Q: The target is a DUF7674 domain-containing protein from Spirosoma: MRTTIDQTNLRQLLAEQIPEAAATFKALPGGTSVFVTLHKLCEVTSVLAHQNRFRAVKHCLLAAEDLLLHAEPRISNAVCSVYVFQLSRLLDKRDARAEVIHYLLPKALRAEYRRQITSCLP

The starting binder is a nanobody, numbered sequentially: QVQLVESGGGLVQPGGSLRLSCVDSRSLISNSDLNWYRQAPGKERELVAALVLNRFRAYADSVKGRFTISRDNAKNTVYLQMRDLKPEDTAVYYCNLEPPVPGRLVPWGQGTQVTVSS

Predicted structure:
Amino acid sequence: MRTTIDQTNLRQLLAEQIPEAAATFKALPGGTSVFVTLHKLCEVTSVLAHQNRFRAVKHCLLAAEDLLLHAEPRISNAVCSVYVFQLSRLLDKRDARAEVIHYLLPKALRAEYRRQITSCLP
Amino acid sequence: QVQLVESGGGLVQPGGSLRLSCVDSRSLISNSDLNWYRQAPGKERELVAALVLNRFRAYADSVKGRFTISRDNAKNTVYLQMRDLKPEDTAVYYCNLEPPVPGRLVPWGQGTQVTVSS
């Protein structure tokens, strides 16, 4: 049984779920906001993607999916407004990396990405 | 330490075919994500093909339909089958892999030159 994901356990959960970046999340100061933490997750995801470390990218995407589905509303909203919004920079490209990331995208994150790109049409 | 050896390049006419090979000294190919890159002079190394989670193959738009990534676990080899080669495919080709364990260091091999010209 999992404790509700909130600001107090967010950093630790991300460090556990993303071993490739555990040090990065552990280094965030106590009290780091949800907003800043989700921006950091996006930065980590982007760096790993540009290195074509797709197993590590999948860990990031699964962690974000878990937050979207199971975290308190402030965190799940930040996944949409910060993480998925920024992730579009990788997903909108027409290269092999983007194809892999589209393949790896979990169901709820995929639905949110699709919602965002259709909401921006004139 | 993982060492990657690319081979199978050469000079080929436009429209021709080549199959590149990459052999891994530590037998990690069966458990790793596999990538092929190319680098033309003065350009950055670009990802041209990936085989991810043992199932999903992705290709750069410029090579889609012409290149195929595959592997042979028994020979510890990953391949890039290139068909309908064009002058813009001229580059040094490299393989790389991402092992399932974090903290990888997989040095680049020397690559194999592909030259497409009349």

A: Every structure and binding outcome here is a computer prediction, not a measurement.

Q: What is your best estimate of how the binder edits Asn35 to Asp and Leu53 to Asp affect binding?

A: They strengthen it, by this estimate. In CDR2, Leu53 rests against target Leu104, whereas Asp53 forms a salt bridge with target Lys58 and hydrogen-bonds to target Tyr103. Position 35, in CDR1, only grazes the target either way. The charge pairing may explain the gain, though the edits come together. Both enter the running best.

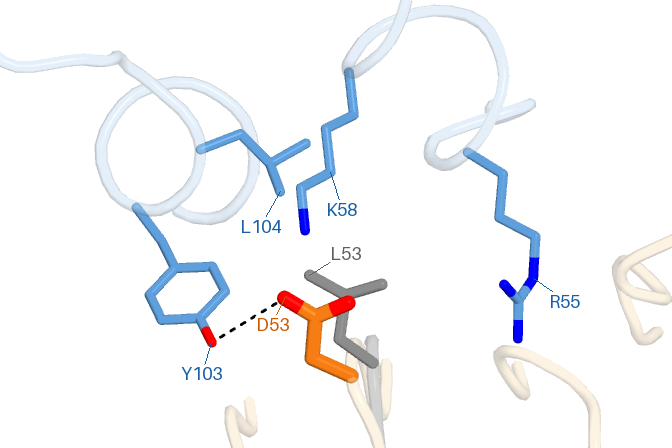
Leu53 to Asp, with the old side chain gray, the new one orange, and target Arg55, Lys58, Tyr103 and Leu104 blue. Each close-up shows one of several predicted models, with close polar atoms joined by dashes; the text counts only contacts that most of the models share.

Q: Would the binder bind better or worse after Phe56 to Asn?

A: Far worse, the prediction says. This CDR2 ring lies against target Glu99, Val100 and Tyr103. The small, polar Asn reaches only Tyr103, which binder Asp53 now lets go of. The patch probably needs broad hydrophobic cover.

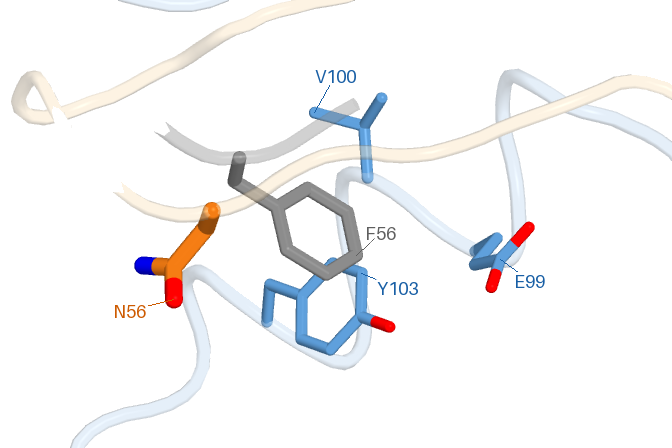
Phe56 to Asn, beside target Glu99, Val100 and Tyr103.

Q: Judge the Val52 to Ser design: does predicted binding drop?

A: Yes, steeply. Val52, in CDR2, nestles against target Val100 and Tyr103, and with Ser no reliable bound arrangement emerges. Serine is likely too small and polar for this greasy spot.

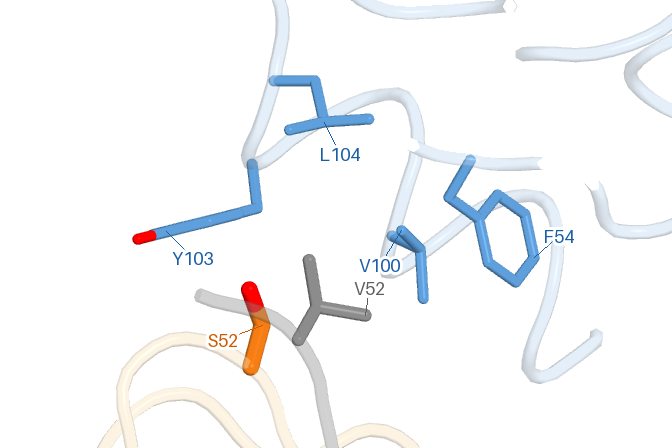
Val52 to Ser, laid onto the earlier pose, near target Val100 and Tyr103.

Q: How would you characterise the impact of Val52 to Thr on the bound state?

A: The modelled bound state is essentially unaltered. Thr shares valine's branched shape and touches the same target Val100 and Tyr103, suggesting that a hydroxyl is tolerated if the shape is kept. Val stays.

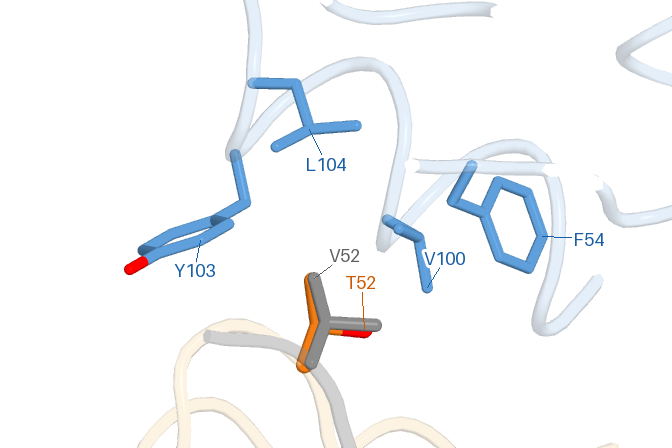
Val52 to Thr, near target Val100 and Tyr103.

Q: Do Ser32 to Asn and Asp33 to Ile strengthen, weaken or preserve binding?

A: They weaken it, by this estimate. Both original CDR1 residues only brush the target. Ile33 lies against target Phe54, Arg55, Lys58 and Leu104, while Asn32 finds no lasting partner. The binder also sits differently, so the new contacts do not simply add to the old ones, and neither edit can be singled out.

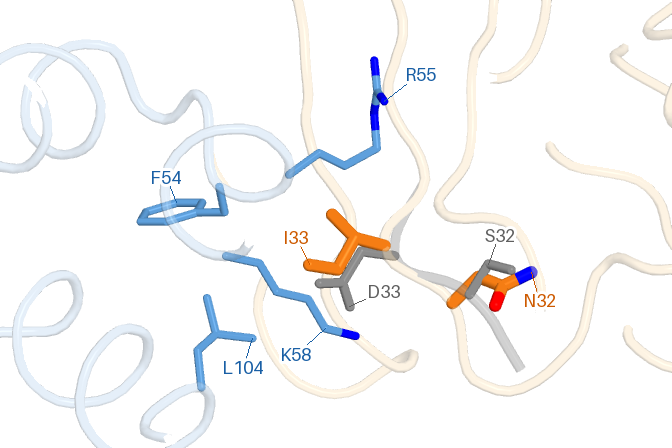
Ser32 to Asn and Asp33 to Ile, with the old binder laid onto the new pose, near target Phe54, Arg55, Lys58 and Leu104.

Q: Is binding better or worse after Pro100 to Tyr?

A: Better, as modelled. In CDR3, Pro100 hardly reaches target Arg55, but Tyr packs against it, plausibly because an aromatic face suits arginine's flat, charged end. Binder Asp53 gains a salt bridge to that arginine, while binder Asn31 loses its backbone hydrogen bond there. Tyr100 joins the running best.

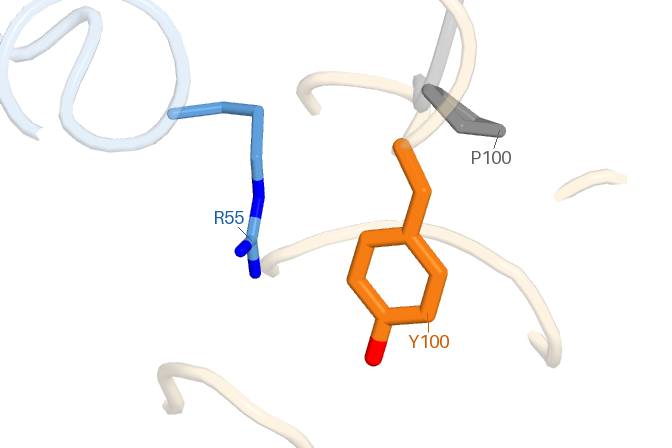
Pro100 to Tyr, beside target Arg55.

Q: Does predicted binding drop with Pro99 to Leu?

A: Yes, sharply. Pro99 only skims target Arg55, Leu makes no stable contact, and binder Ala58 leaves target Ala96. These small changes hardly explain the loss; perhaps proline's rigidity holds CDR3 in shape.

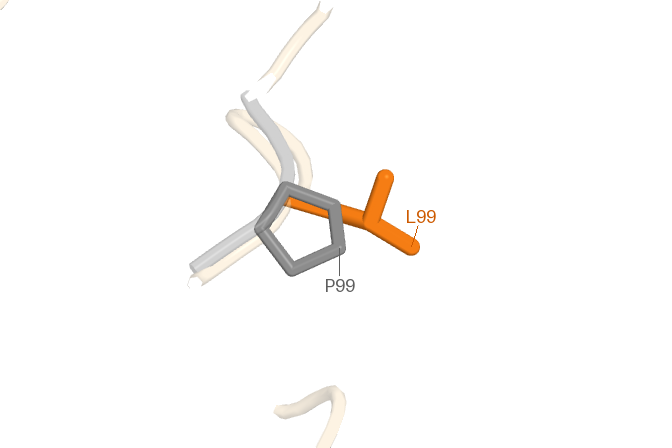
Pro99 to Leu, with the old binder laid onto the new pose and no target residue close enough to draw.

Q: What do Val52 to Pro and Tyr100 to Ser do to the bound state?

A: It is strongly destabilised in the prediction. Pro52 still meets target Val100 and Tyr103, and Ser100 still meets target Arg55. However, binder Asp53 loses both salt bridges and binder Phe56 slips off target Val100. Proline may distort CDR2, but losing the tyrosine could also contribute.

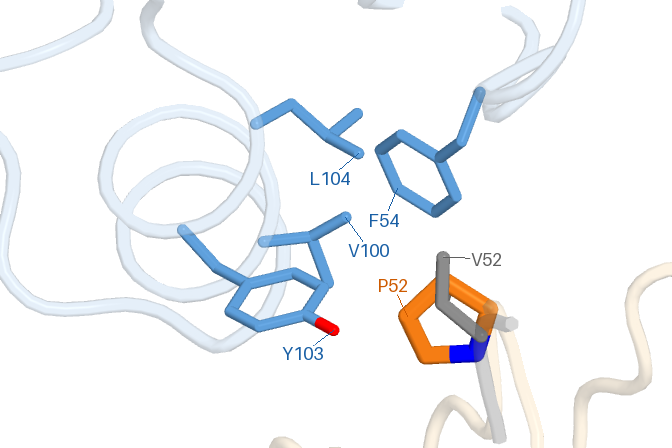
Val52 to Pro, near target Phe54, Val100, Tyr103 and Leu104.

Q: What is your estimate for Val52 to Leu?

A: It weakens predicted binding. Leu adds target Phe54 and Leu104 to valine's contacts, yet binder Asp53 loses its salt bridge with target Lys58. The extra bulk may displace that neighbour.

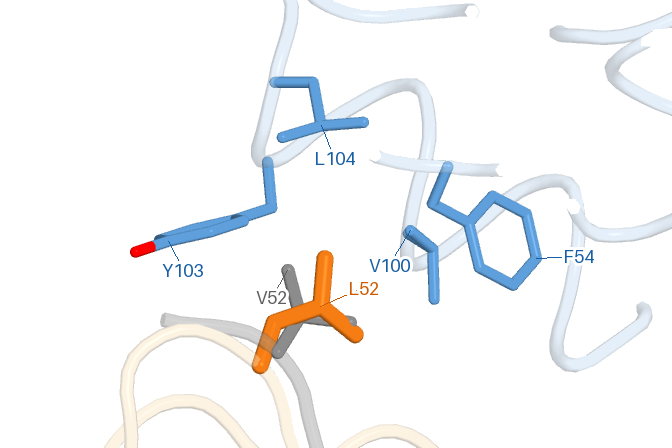
Val52 to Leu, among target Phe54, Val100, Tyr103 and Leu104.

Q: Would binding be better or worse after Asp53 to Gln and Glu98 to Thr?

A: Much worse, apparently: the prediction finds no dependable pose. Asp53 pairs with target Arg55 and Lys58, while Glu98, in CDR3, hydrogen-bonds to the backbone of target Phe54, Arg55 and Ala56. Both acids seem suited to this positively charged stretch, and their shares of the loss cannot be separated.

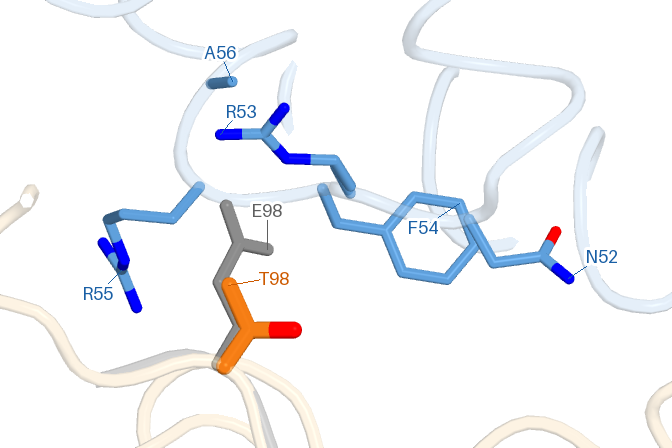
Glu98 to Thr, laid onto the earlier pose, beside target Asn52 through Ala56.

Q: Judge Ala50 to Ile with Val52 to Gly: does binding drop?

A: Yes, predicted binding falls a long way, with no convincing placement on the target. Ala50, in CDR2, lightly touches target Phe54 and Val100, so Ile might crowd them. Gly removes the side chain that meets target Val100 and Tyr103. Either could be responsible.

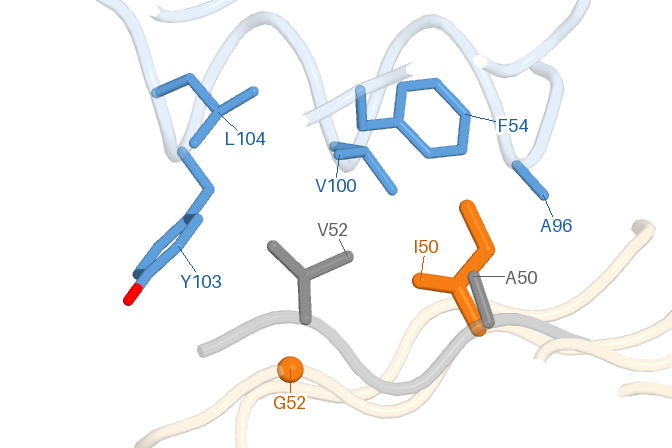
Ala50 to Ile and Val52 to Gly, laid onto the earlier pose, near target Phe54, Val100 and Tyr103.

Q: How do Asp33 to Asn and Asp35 to Asn affect the bound state?

A: The computed bound state is stabilised. Position 33 gives up a salt bridge with target Arg55, as does binder Asp53. But the restored Asn35 hydrogen-bonds to the backbone of target Asn52, which Asp35 only grazed, and binder Val52 and Glu98 settle against target Phe54. An amide can donate a hydrogen bond where a carboxylate cannot, which may help, although neither edit is isolated. Both carry forward.

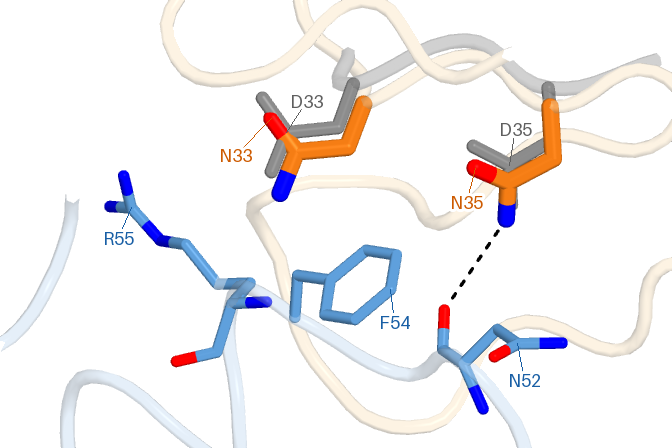
Asp33 to Asn and Asp35 to Asn, near target Asn52, Phe54 and Arg55.

Q: Does Asp53 to Leu strengthen, weaken or preserve binding?

A: It weakens it greatly, by this estimate. The salt bridge to target Lys58 and hydrogen bond to target Tyr103 vanish, leaving Leu in faint contact with target Tyr103 and Leu104. This lone reversal supports the value of an acid here.

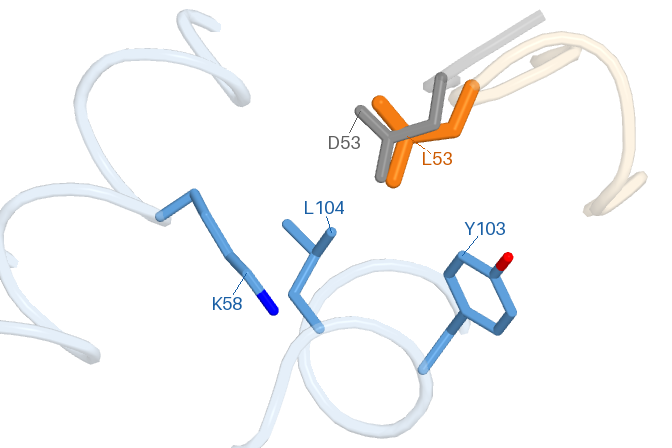
Asp53 to Leu, near target Lys58, Tyr103 and Leu104.

Q: Would the binder fare better or worse after Phe56 to Ile?

A: Far worse, according to the prediction. Like Asn, Ile keeps target Tyr103 but loses target Glu99 and Val100, and binder Asp53 again releases Tyr103. Hydrophobicity alone seems insufficient without the ring's reach.

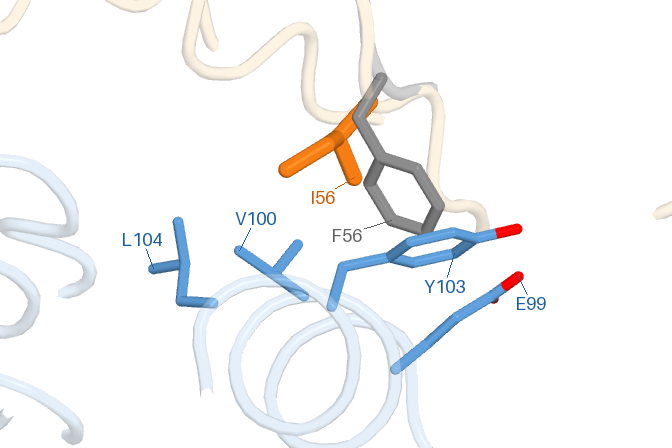
Phe56 to Ile, near target Glu99, Val100 and Tyr103.

Q: Does predicted binding drop with Arg57 to Lys?

A: No, it holds about steady. This CDR2 arginine scarcely meets target Glu99, and Lys has no consistent partner. Binder Tyr59 loses a backbone hydrogen bond to Glu99, at little apparent cost. Arg stays.

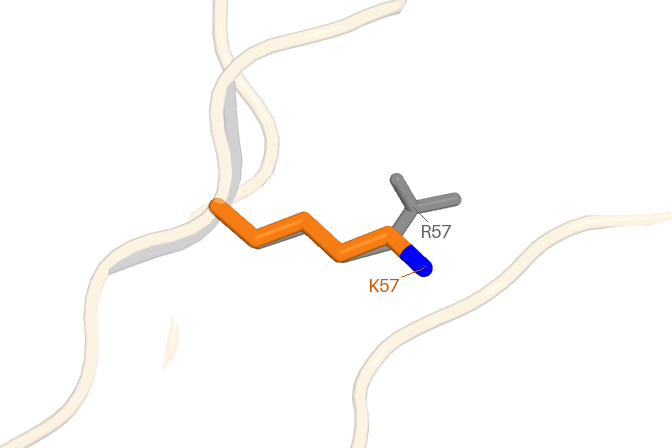
Arg57 to Lys, with no target residue close enough to draw.

Q: How would you characterise the impact of Ala58 to Gln and Glu98 to His?

A: The modelled bound state is badly destabilised. Ala58, in CDR2, fits against target Ala96 and Glu99, while Glu98 grips the target backbone from Phe54 to Ala56. The edited binder lands elsewhere, with Gln58 on target Phe35 and Arg74, and His98 on target Cys80 and Arg115. Crowding at 58 or losing the acid at 98 could each spoil the original fit.

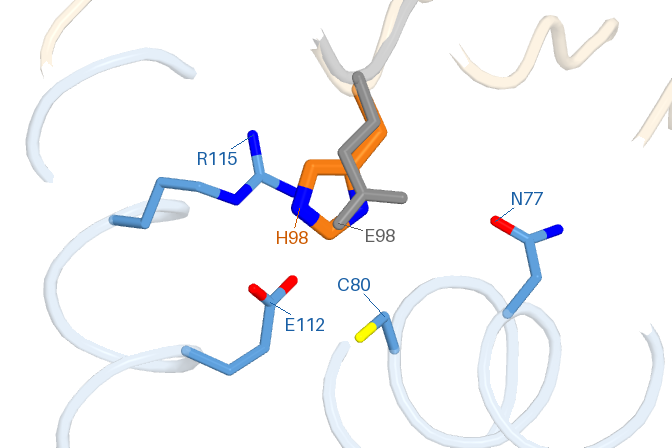
Glu98 to His, with the old binder laid onto the new pose, near target Asn77, Cys80, Glu112 and Arg115.

Q: Which design is best overall?

A: The one carrying Asp33 to Asn, Leu53 to Asp and Pro100 to Tyr, predicted to bind far better than the start: QVQLVESGGGLVQPGGSLRLSCVDSRSLISNSNLNWYRQAPGKERELVAALVDNRFRAYADSVKGRFTISRDNAKNTVYLQMRDLKPEDTAVYYCNLEPYVPGRLVPWGQGTQVTVSS

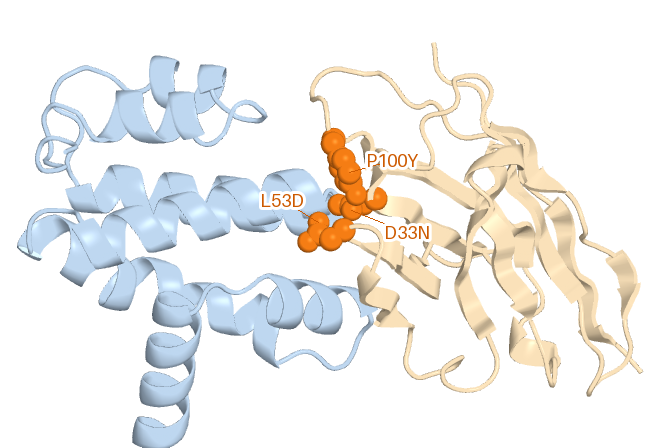
The final complex, with the target pale blue, the binder pale orange and the changed side chains as orange spheres.

Q: What does this target want from a binder?

A: In CDR2, the predictions favor Asp53 facing target Lys58 and Tyr103, an aromatic Phe56 across target Glu99, Val100 and Tyr103, and a compact, branched Val or Thr at 52. In CDR3, they favor Tyr100 against target Arg55, a rigid Pro99 and, from paired edits only, Glu98 against the target backbone. Neutral Asn33 and Asn35 are preferred together.

The binder's framework also carries the modelled interface: Tyr37 and Leu47 meet target Asn52, while Asp61 and Lys64 pair with target Arg94 and Glu99. The predictions argue against shrinking or enlarging 52, removing the acid at 53 or the ring at 56, and, less certainly, adding bulk at 50 or 58.